Scientist: The target is a periplasmic heavy metal sensor from an unclassified Bacteroides, possibly just one domain of it: MKTYLLTFLFVLAGCWFTPSIAQAQSKKNESISKEAFRKKQKDFIIREAGLTPKEANFFFPLYFELQDKKKLLTDDADAKRKKAMEQDLHERQYESAVNQILNAHVSLEKLEREYVEKYRKQLSNKKIFRIMIAEINFRKELIKSTRQ

The starting minibinder is: DELRRLLIKLLRFLLRILAVEIIRTGSEEAQYEFYYVLQLMKDLADSDDDDVSEIIEEILDAARAVGDEADDDDDDLEEAERRRDRVKRERRR

Backbone model:
């Protein structure tokens, strides 16, 4: 039983096989499956934050653009981290790896702030705050769905 | 049908790991991976035995793609061993 769990984790765990799961899906249905997920995310946020159609049409292209950029940053940082973990590096190379992790965190936060400024062009801070709360609630609802 | 139940249990365990990742990072990618695994588990729970075989093949193909990606570009094992030897001089691989 422990052996099956460890083997399953190694094969299907997000930290080792996330790129492989994405590759297997990219053949036909990844775009559709990701699109279905984003539709659920979008519909939830519209309802929870009370977005008008005009507000949603402005917000979501920017929102998903931000998510795509965050994914590129985290994928690059994760790849560099994994490579450093699989090698016995010199001290200077470890210094670089540490800095890359920290710089990735800073970049993600800067990117978030940049997009909030873009949202402010047509959305009030009250609306942006409600969107942020809706994001939190969506994650909670997603996790709760395993209780079915 | 024992394989189906085992796989569902393993997918539920993976879902718990992904839930921790969602809480820790809040990333859309972790949420998407959670959603995808949840859909696989639901499909597996609802499918006939023939459909179960297709789902298992999809999971195995994903695992095989990881292995093939590591070996895909190379003609022989000698090149892979030279790469591991270079990595071992610095650490591993």
């Amino acid at each position: 039983m422990k052996t099956y769990l460890l083997t399953f984790l190694f094969v299907l765990a997000g930290c080792w096989f996330t790129p492989s799961i994405a590759q297997a899906q990219s053949k036909k249905n990844e775009s559709i499956s990701k699109e279905a997920f984003r539709k659920k995310q979008k519909d939830f946020i519209i309802r929870e934050a009370g977005l008008t159609p005009k507000e949603a049409n402005f917000f979501f292209p920017l929102y998903f653009e931000l998510q795509d950029k965050k994914k590129l940053l985290t994928d690059d940082a994760d790849a560099k981290r994994k490579k450093a973990m699989e090698q016995d590096l010199h001290e200077r190379q470890y210094e670089s790896a540490v800095n890359q992790i920290l710089n990735a965190h800073v970049s993600l936060e800067k990117l978030e702030r940049e997009y909030v400024e873009k949202y402010r062009k047509q959305l009030s801070n009250k609306k942006i705050f409600r969107i942020m709360i809706a994001e939190i609630n969506f994650r909670k609802e997603l996790i709760k769905s395993t209780r079915q | 049908d024992e394989l189906r139940r085992l796989l569902i249990k393993l997918l539920r365990f993976l879902l718990r790991i992904l839930a921790v990742e969602i809480i820790r990072t809040g990333s859309e990618e972790a949420q998407y991976e959670f959603y995808y695994v949840l859909q696989l588990m639901k499909d597996l729970a609802d499918s006939d035995d023939d459909d179960v075989s297709e789902i298992i093949e999809e999971i195995l193909d994903a695992a095989r793609a990881v292995g093939d990606e590591a070996d895909d570009d190379d003609d022989d094992l000698e090149e892979a061993e030279r790469r591991r030897d270079r990595v071992k001089r610095e650490r591993r691989r």

Colleague: All structures and mutation effects here come from a model's predictions, not from measurements.

Scientist: The first variant is L10M/E28L/E29I/F34Y. Binder L10 touches target L5, E28 and E29 form salt bridges with target R38 and K34, and F34 rests on target L142, I143 and T146. How does it fare?

Colleague: Predicted binding is far weaker, and the model cannot place the binder reliably. Losing both salt bridges may contribute.

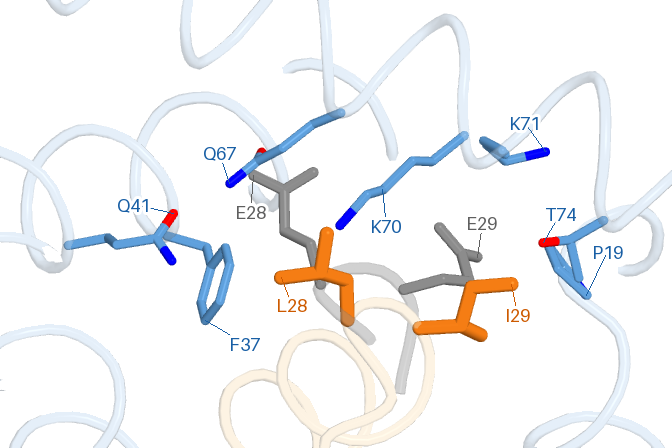
E28L/E29I near target F37, Q67 and K71, with old side chains gray, new ones orange and target residues blue. Dashes in these pictures mark polar contacts in a single prediction; the text goes by what most predictions agree on, which may be fewer bonds.

Scientist: What about E28M/Q31Y/A65Q/R93K? E28 pairs with target R38, and Q31 lies against target F37, R139 and L142. The others have no lasting contact.

Colleague: It scores far below the parent, with no dependable placement. Tyrosine may be too bulky for the space at 31.

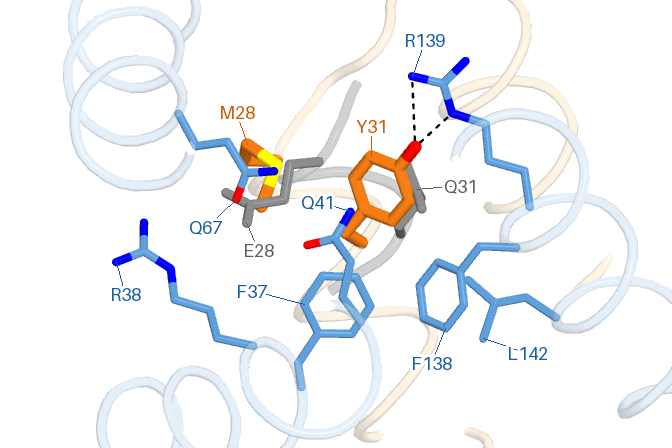
E28M/Q31Y near target F37, R38, R139 and L142.

Scientist: And Y32F/E57P/D61T/D68E? Only Y32 holds steady contacts, with target S33, K34 and F37.

Colleague: Computed binding goes up, so this becomes the parent. The binder sits differently: F32 adds target E30, while P57 and T61 reach target A22 and S26. The gain could come from the ring, helix 3 or both.

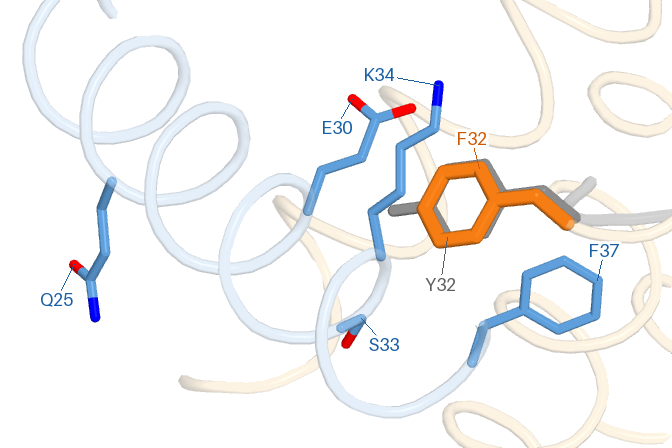
Y32F near target E30, S33, K34 and F37.

Scientist: Next is E28D/Q31V/F32L/F34R. The old residues all meet target F37 or L142, and E28 still pairs with target R38.

Colleague: The model finds it much less likely to bind and offers no trustworthy arrangement. Removing two rings and putting a charge beside target L142 and I143 probably spoils the hydrophobic fit.

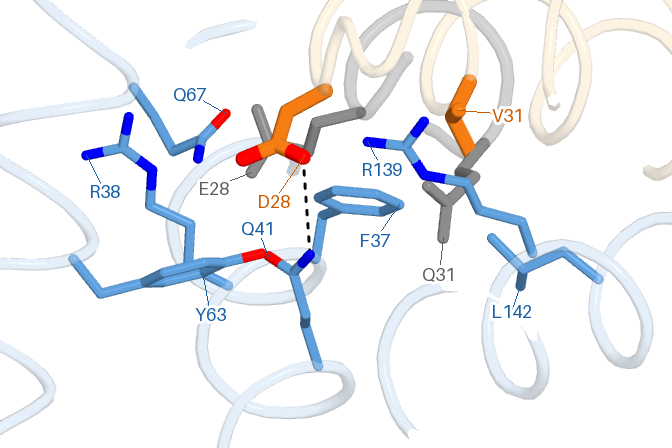
E28D/Q31V near target F37, R38, R139 and L142.

Scientist: How about L14E/L15I/Q31A/E58A? L14 has no steady partner, L15 touches target T146, Q31 spans target F37, R139 and L142, and E58 hydrogen-bonds to target N29.

Colleague: Predicted binding is weaker. Of those contacts, A31 keeps only target F37, I15 just grazes target T146, and the hydrogen bond disappears. Alanine seems too short at 31 and 58.

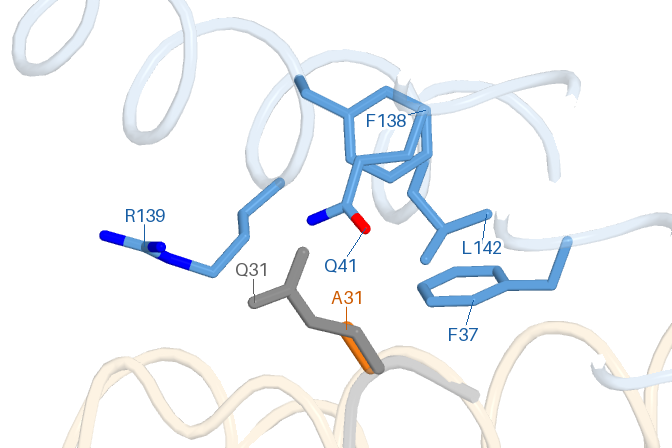
Q31A near target F37, R139 and L142.

Scientist: Take E28N/Y35F/Y36F/V87A. E28 pairs with target R38, Y35 lies on target F37 and K40, Y36 meets target S33, and V87 is clear of the interface.

Colleague: It scores about level, so the parent stays. N28 trades the salt bridge for a hydrogen bond to target Q41. Both rings keep their partners, suggesting the hydroxyls matter little.

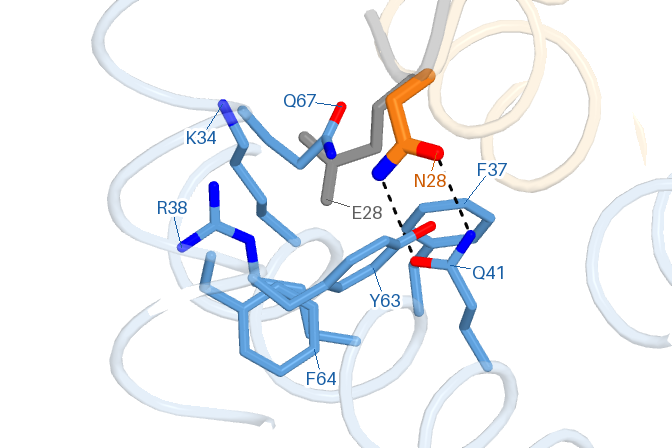
E28N near target R38, Q41 and Q67.

Scientist: What of L6Q/L14N/P57V/D72L? Neither leucine has a steady contact, P57 touches target A22, and D72 pairs with target R81 but lies near target D78.

Colleague: That is computed to be unfavorable. N14 reaches target L5 and L9, but V57 and L72 lack partners, and binder E58 loses its hydrogen bond. Helix 3 may be less well anchored.

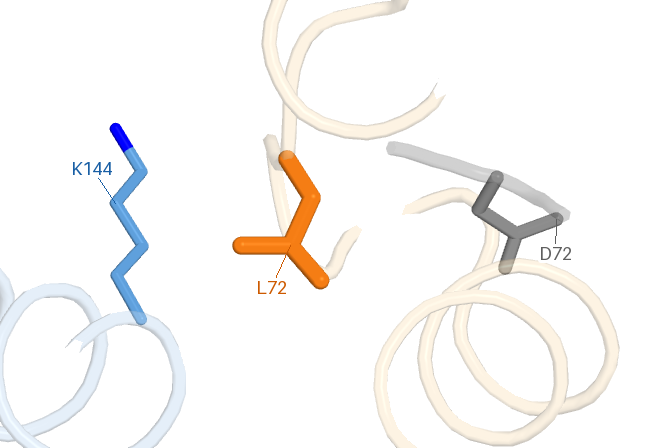
D72L near target K144, with the old binder overlaid on the new arrangement.

Scientist: Then L10M/I22R/F32Q/A63P? L10 and A63 touch target V11, I22 meets target R139 and I143, and F32 covers target E30, S33, K34 and F37.

Colleague: Computed binding drops sharply, leaving the placement uncertain. Arginine could repel target R139, glutamine removes the ring, and proline may kink helix 3.

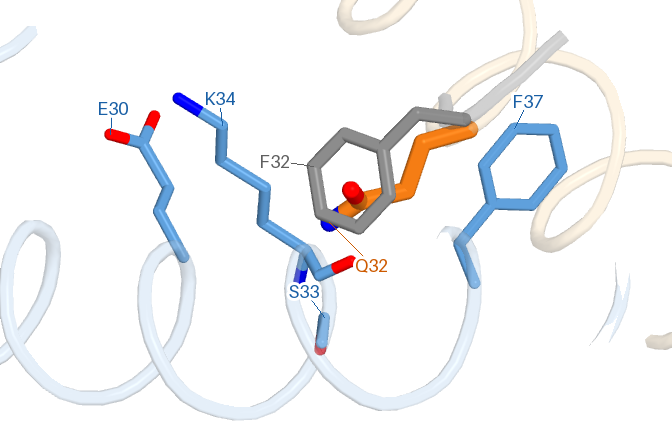
F32Q near target E30, S33, K34 and F37.

Scientist: Consider E28N/L38M/E58D/D74E. E28 pairs with target R38, L38 skims target L142, S145 and T146, E58 bonds to target N29, and D74 has no partner.

Colleague: It scores above the parent and replaces it. N28 hydrogen-bonds to target Q41, M38 settles against target T146, D58 bonds to target S26 and N29, and binder T61 also bonds to target S26. E28N appeared earlier without a gain, so the methionine or this polar network may matter more.

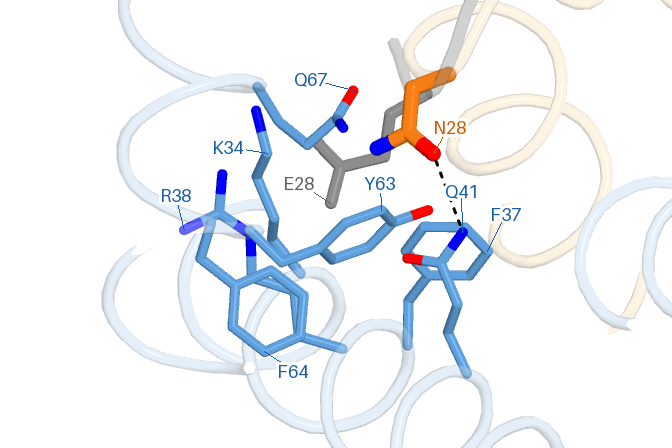
E28N near target F37, Q41 and Q67.

Scientist: And F13A/L14M/F32I/Y35D? F13 and L14 lack steady contacts, F32 and Y35 both lean on target F37, and Y35 also meets target A36 and K40.

Colleague: Predicted binding is much weaker, with no convincing complex. Stripping both rings from around target F37 is a plausible cause.

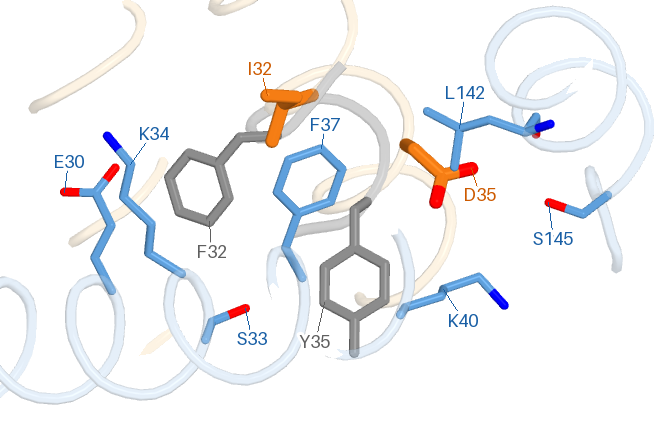
F32I/Y35D near target K34, F37 and K40, overlaid on the parent's arrangement.

Scientist: What happens with F34L/D51E? F34 touches target L142, I143 and T146, while D51 has no steady contact.

Colleague: The model rates it more likely to bind, and it becomes the parent. L34 keeps target L142 and T146, and the backbone of binder P57 gains a hydrogen bond to target S26. A smaller hydrophobic residue may let the binder seat better, though D51E could contribute.

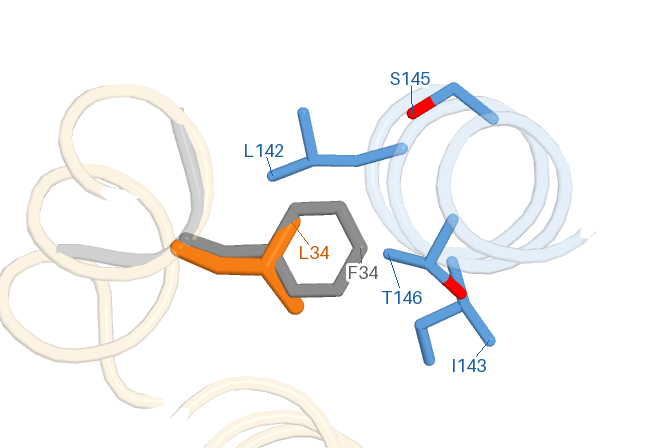
F34L near target L142, I143 and T146.

Scientist: Now E33R/Y35E/Q39L/E78Y. E33 sits near the like-charged target E30, Y35 covers target A36, F37 and K40, Q39 hydrogen-bonds to target S33, and E78 has no partner.

Colleague: Computed binding goes down. R33 and E35 form salt bridges with target E30 and K40, but the hydrogen bond goes, and helix 1 loses some contact with target I143 and T146. Exposed charge pairs apparently cannot repay those losses.

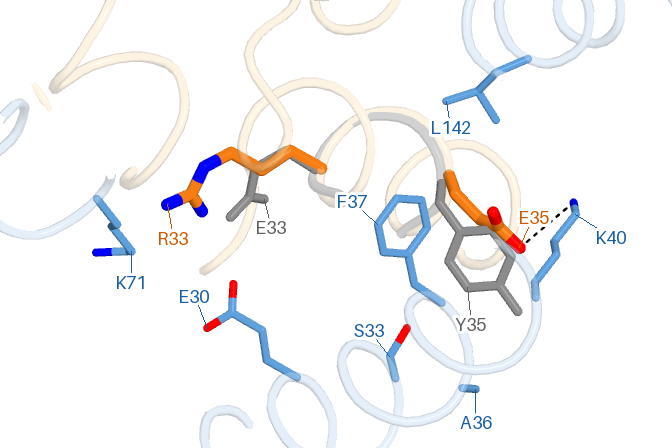
Y35E/E33R near target E30, F37 and K40.

Scientist: How does N28L/Y35E/D76L/E78D do? N28 bonds to target Q41, Y35 covers target A36, F37 and K40, D76 brushes target M85, and E78 is free.

Colleague: It scores well below the parent. E35 again pairs with target K40, but L28 cannot hydrogen-bond, and binder E29 loses its salt bridge to target K34. Losing these polar anchors along with the ring probably hurts.

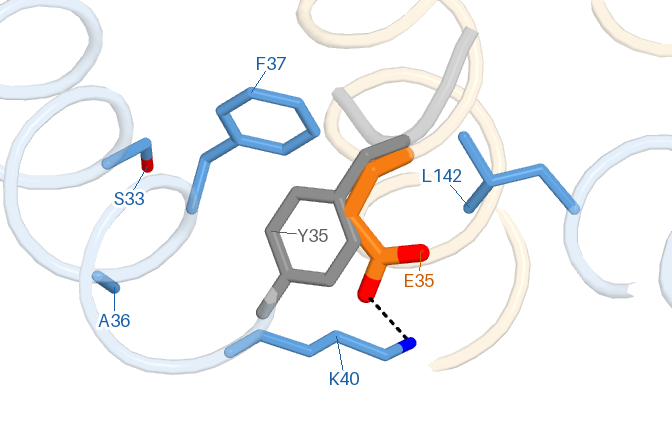
Y35E near target A36, F37 and K40.

Scientist: And L7Q/E74L? L7 rests against target F10, and E74 has no steady contact.

Colleague: This is computed to be strongly unfavorable. Neither new residue holds a contact, and binder P57 and D58 lose their bonds to target S26. L7 may be a hydrophobic anchor, though the mutations are not separated.

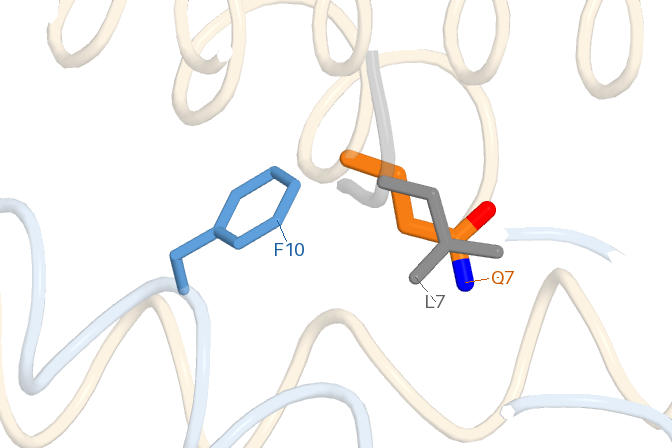
L7Q near target F10.

Scientist: What about I22M/F32R/L34F/D71E? I22 meets target R139 and I143, F32 lies by target K34 and F37, L34 touches target L142 and T146, and D71 is free.

Colleague: Predicted binding falls steeply, and no reliable placement emerges. Earlier parents tolerate F34, so arginine beside target K34 is a likelier suspect.

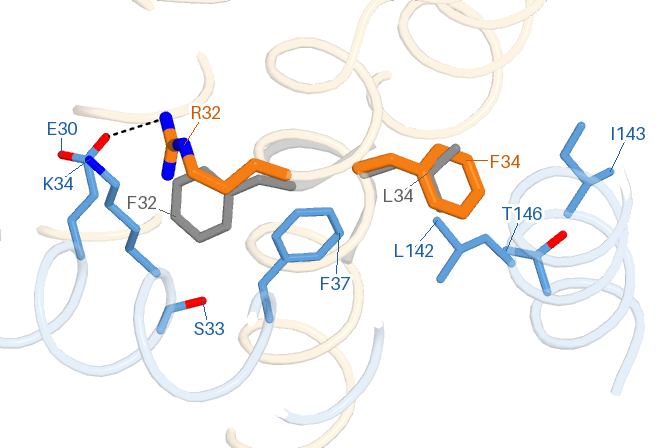
F32R/L34F near target K34, F37, L142 and T146.

Scientist: Take L6I/L7K/Y36D/D76E. L6 and D76 graze target L6 and M85, L7 touches target F10, and Y36 lies against target E30 and S33.

Colleague: By the model, it is far less likely to bind. The binder docks differently, and among the new residues only D36 holds a contact, a hydrogen bond to target S33. Again, a polar residue at 7 seems ill-suited to target F10.

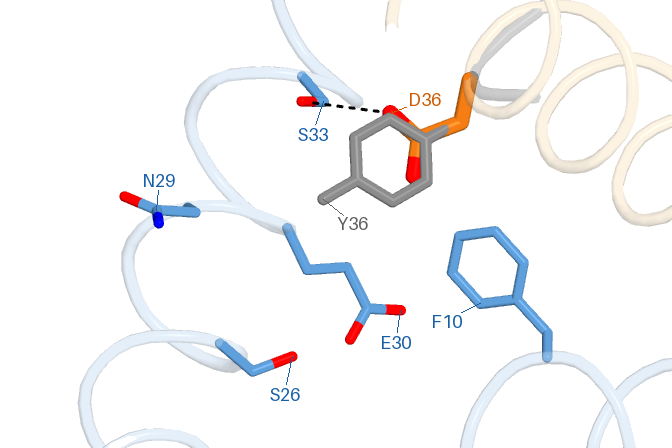
Y36D near target E30 and S33.

Scientist: And I17M/F32Y/P57S/D71E? F32 covers target E30, S33, K34 and F37, and P57's backbone bonds to target S26. The others lack steady partners.

Colleague: Computed binding is much lower. Y32 bonds to target E30's backbone and E71 pairs with target R147, yet positions 57 and 58 lose their bonds to target S26. That loss may matter, but the contacts don't fully explain so large a drop.

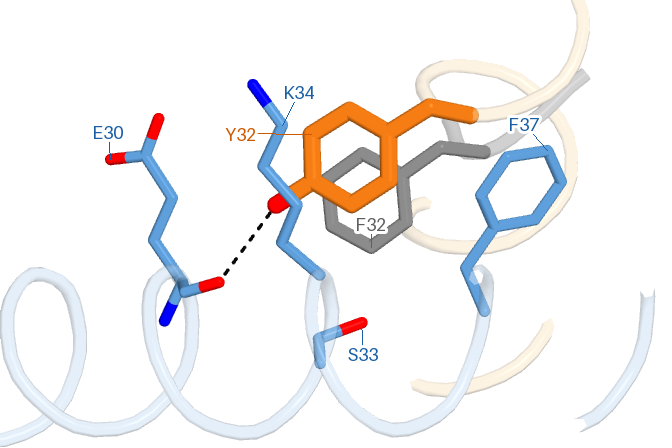
F32Y near target E30, S33, K34 and F37.

Scientist: How about F32W/Y35F/M38I/S47A? F32 and Y35 flank target F37, F32 also meets target S33, M38 touches target T146, and S47 has no partner.

Colleague: It scores below the parent. W32 loses target S33, while F35 and I38 keep their partners. Tryptophan may be too large here.

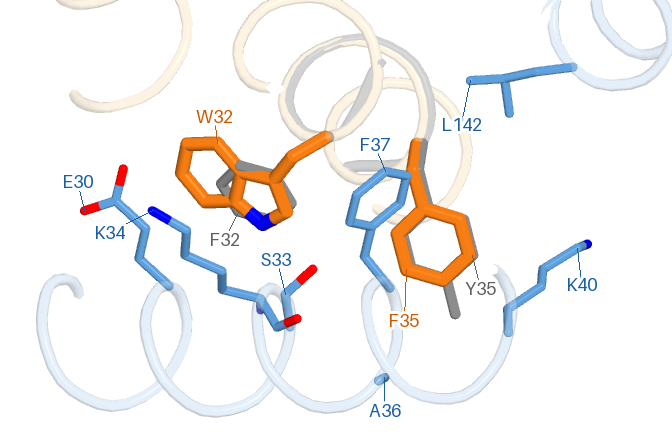
Y35F/F32W near target S33, F37 and K40.

Scientist: Which design is best overall, and what does this target want?

Colleague: The best carries Y32F/E57P/D61T/D68E, E28N/L38M/E58D/D74E and F34L/D51E. Its predicted binding is far stronger than the start's, with a confidently modelled interface: DELRRLLIKLLRFLLRILAVEIIRTGSNEAQFELYYVMQLMKDLADSDDDEVSEIIPDILTAARAVGEEADDDEDDLEEAERRRDRVKRERRR

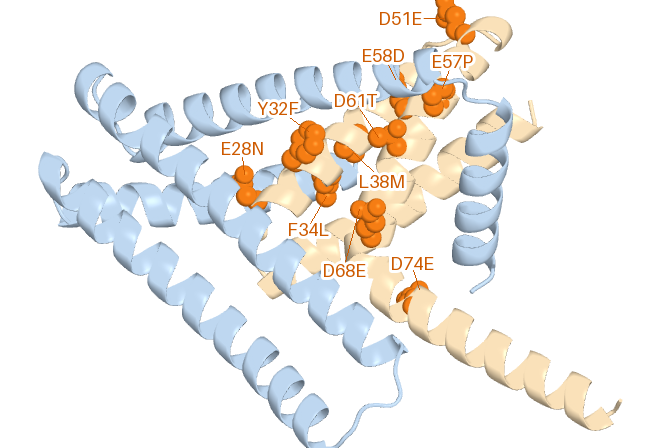
The final complex, with target pale blue, binder pale orange and side chains changed from the start as orange spheres.

Colleague: Since mutations come in groups, each position's role is an inference. The predictions favor rings at binder 32 and 35 around target F37, preferably phenylalanine at 32, with Q31 reaching target F37, R139 and L142. They favor hydrophobic L15, A19, I22, I23, L34 and M38 along the target's L142, I143 and T146 patch, and leucine at 7 against target F10.

The favored polar anchors are binder N28 to target Q41, E29 to target K34, and D58, T61 and P57's backbone to target S26. The predictions argue against polar residues at 7, hydrophobic ones at 28, nonaromatic ones at 32, and giving up the ring at 35 for a salt bridge.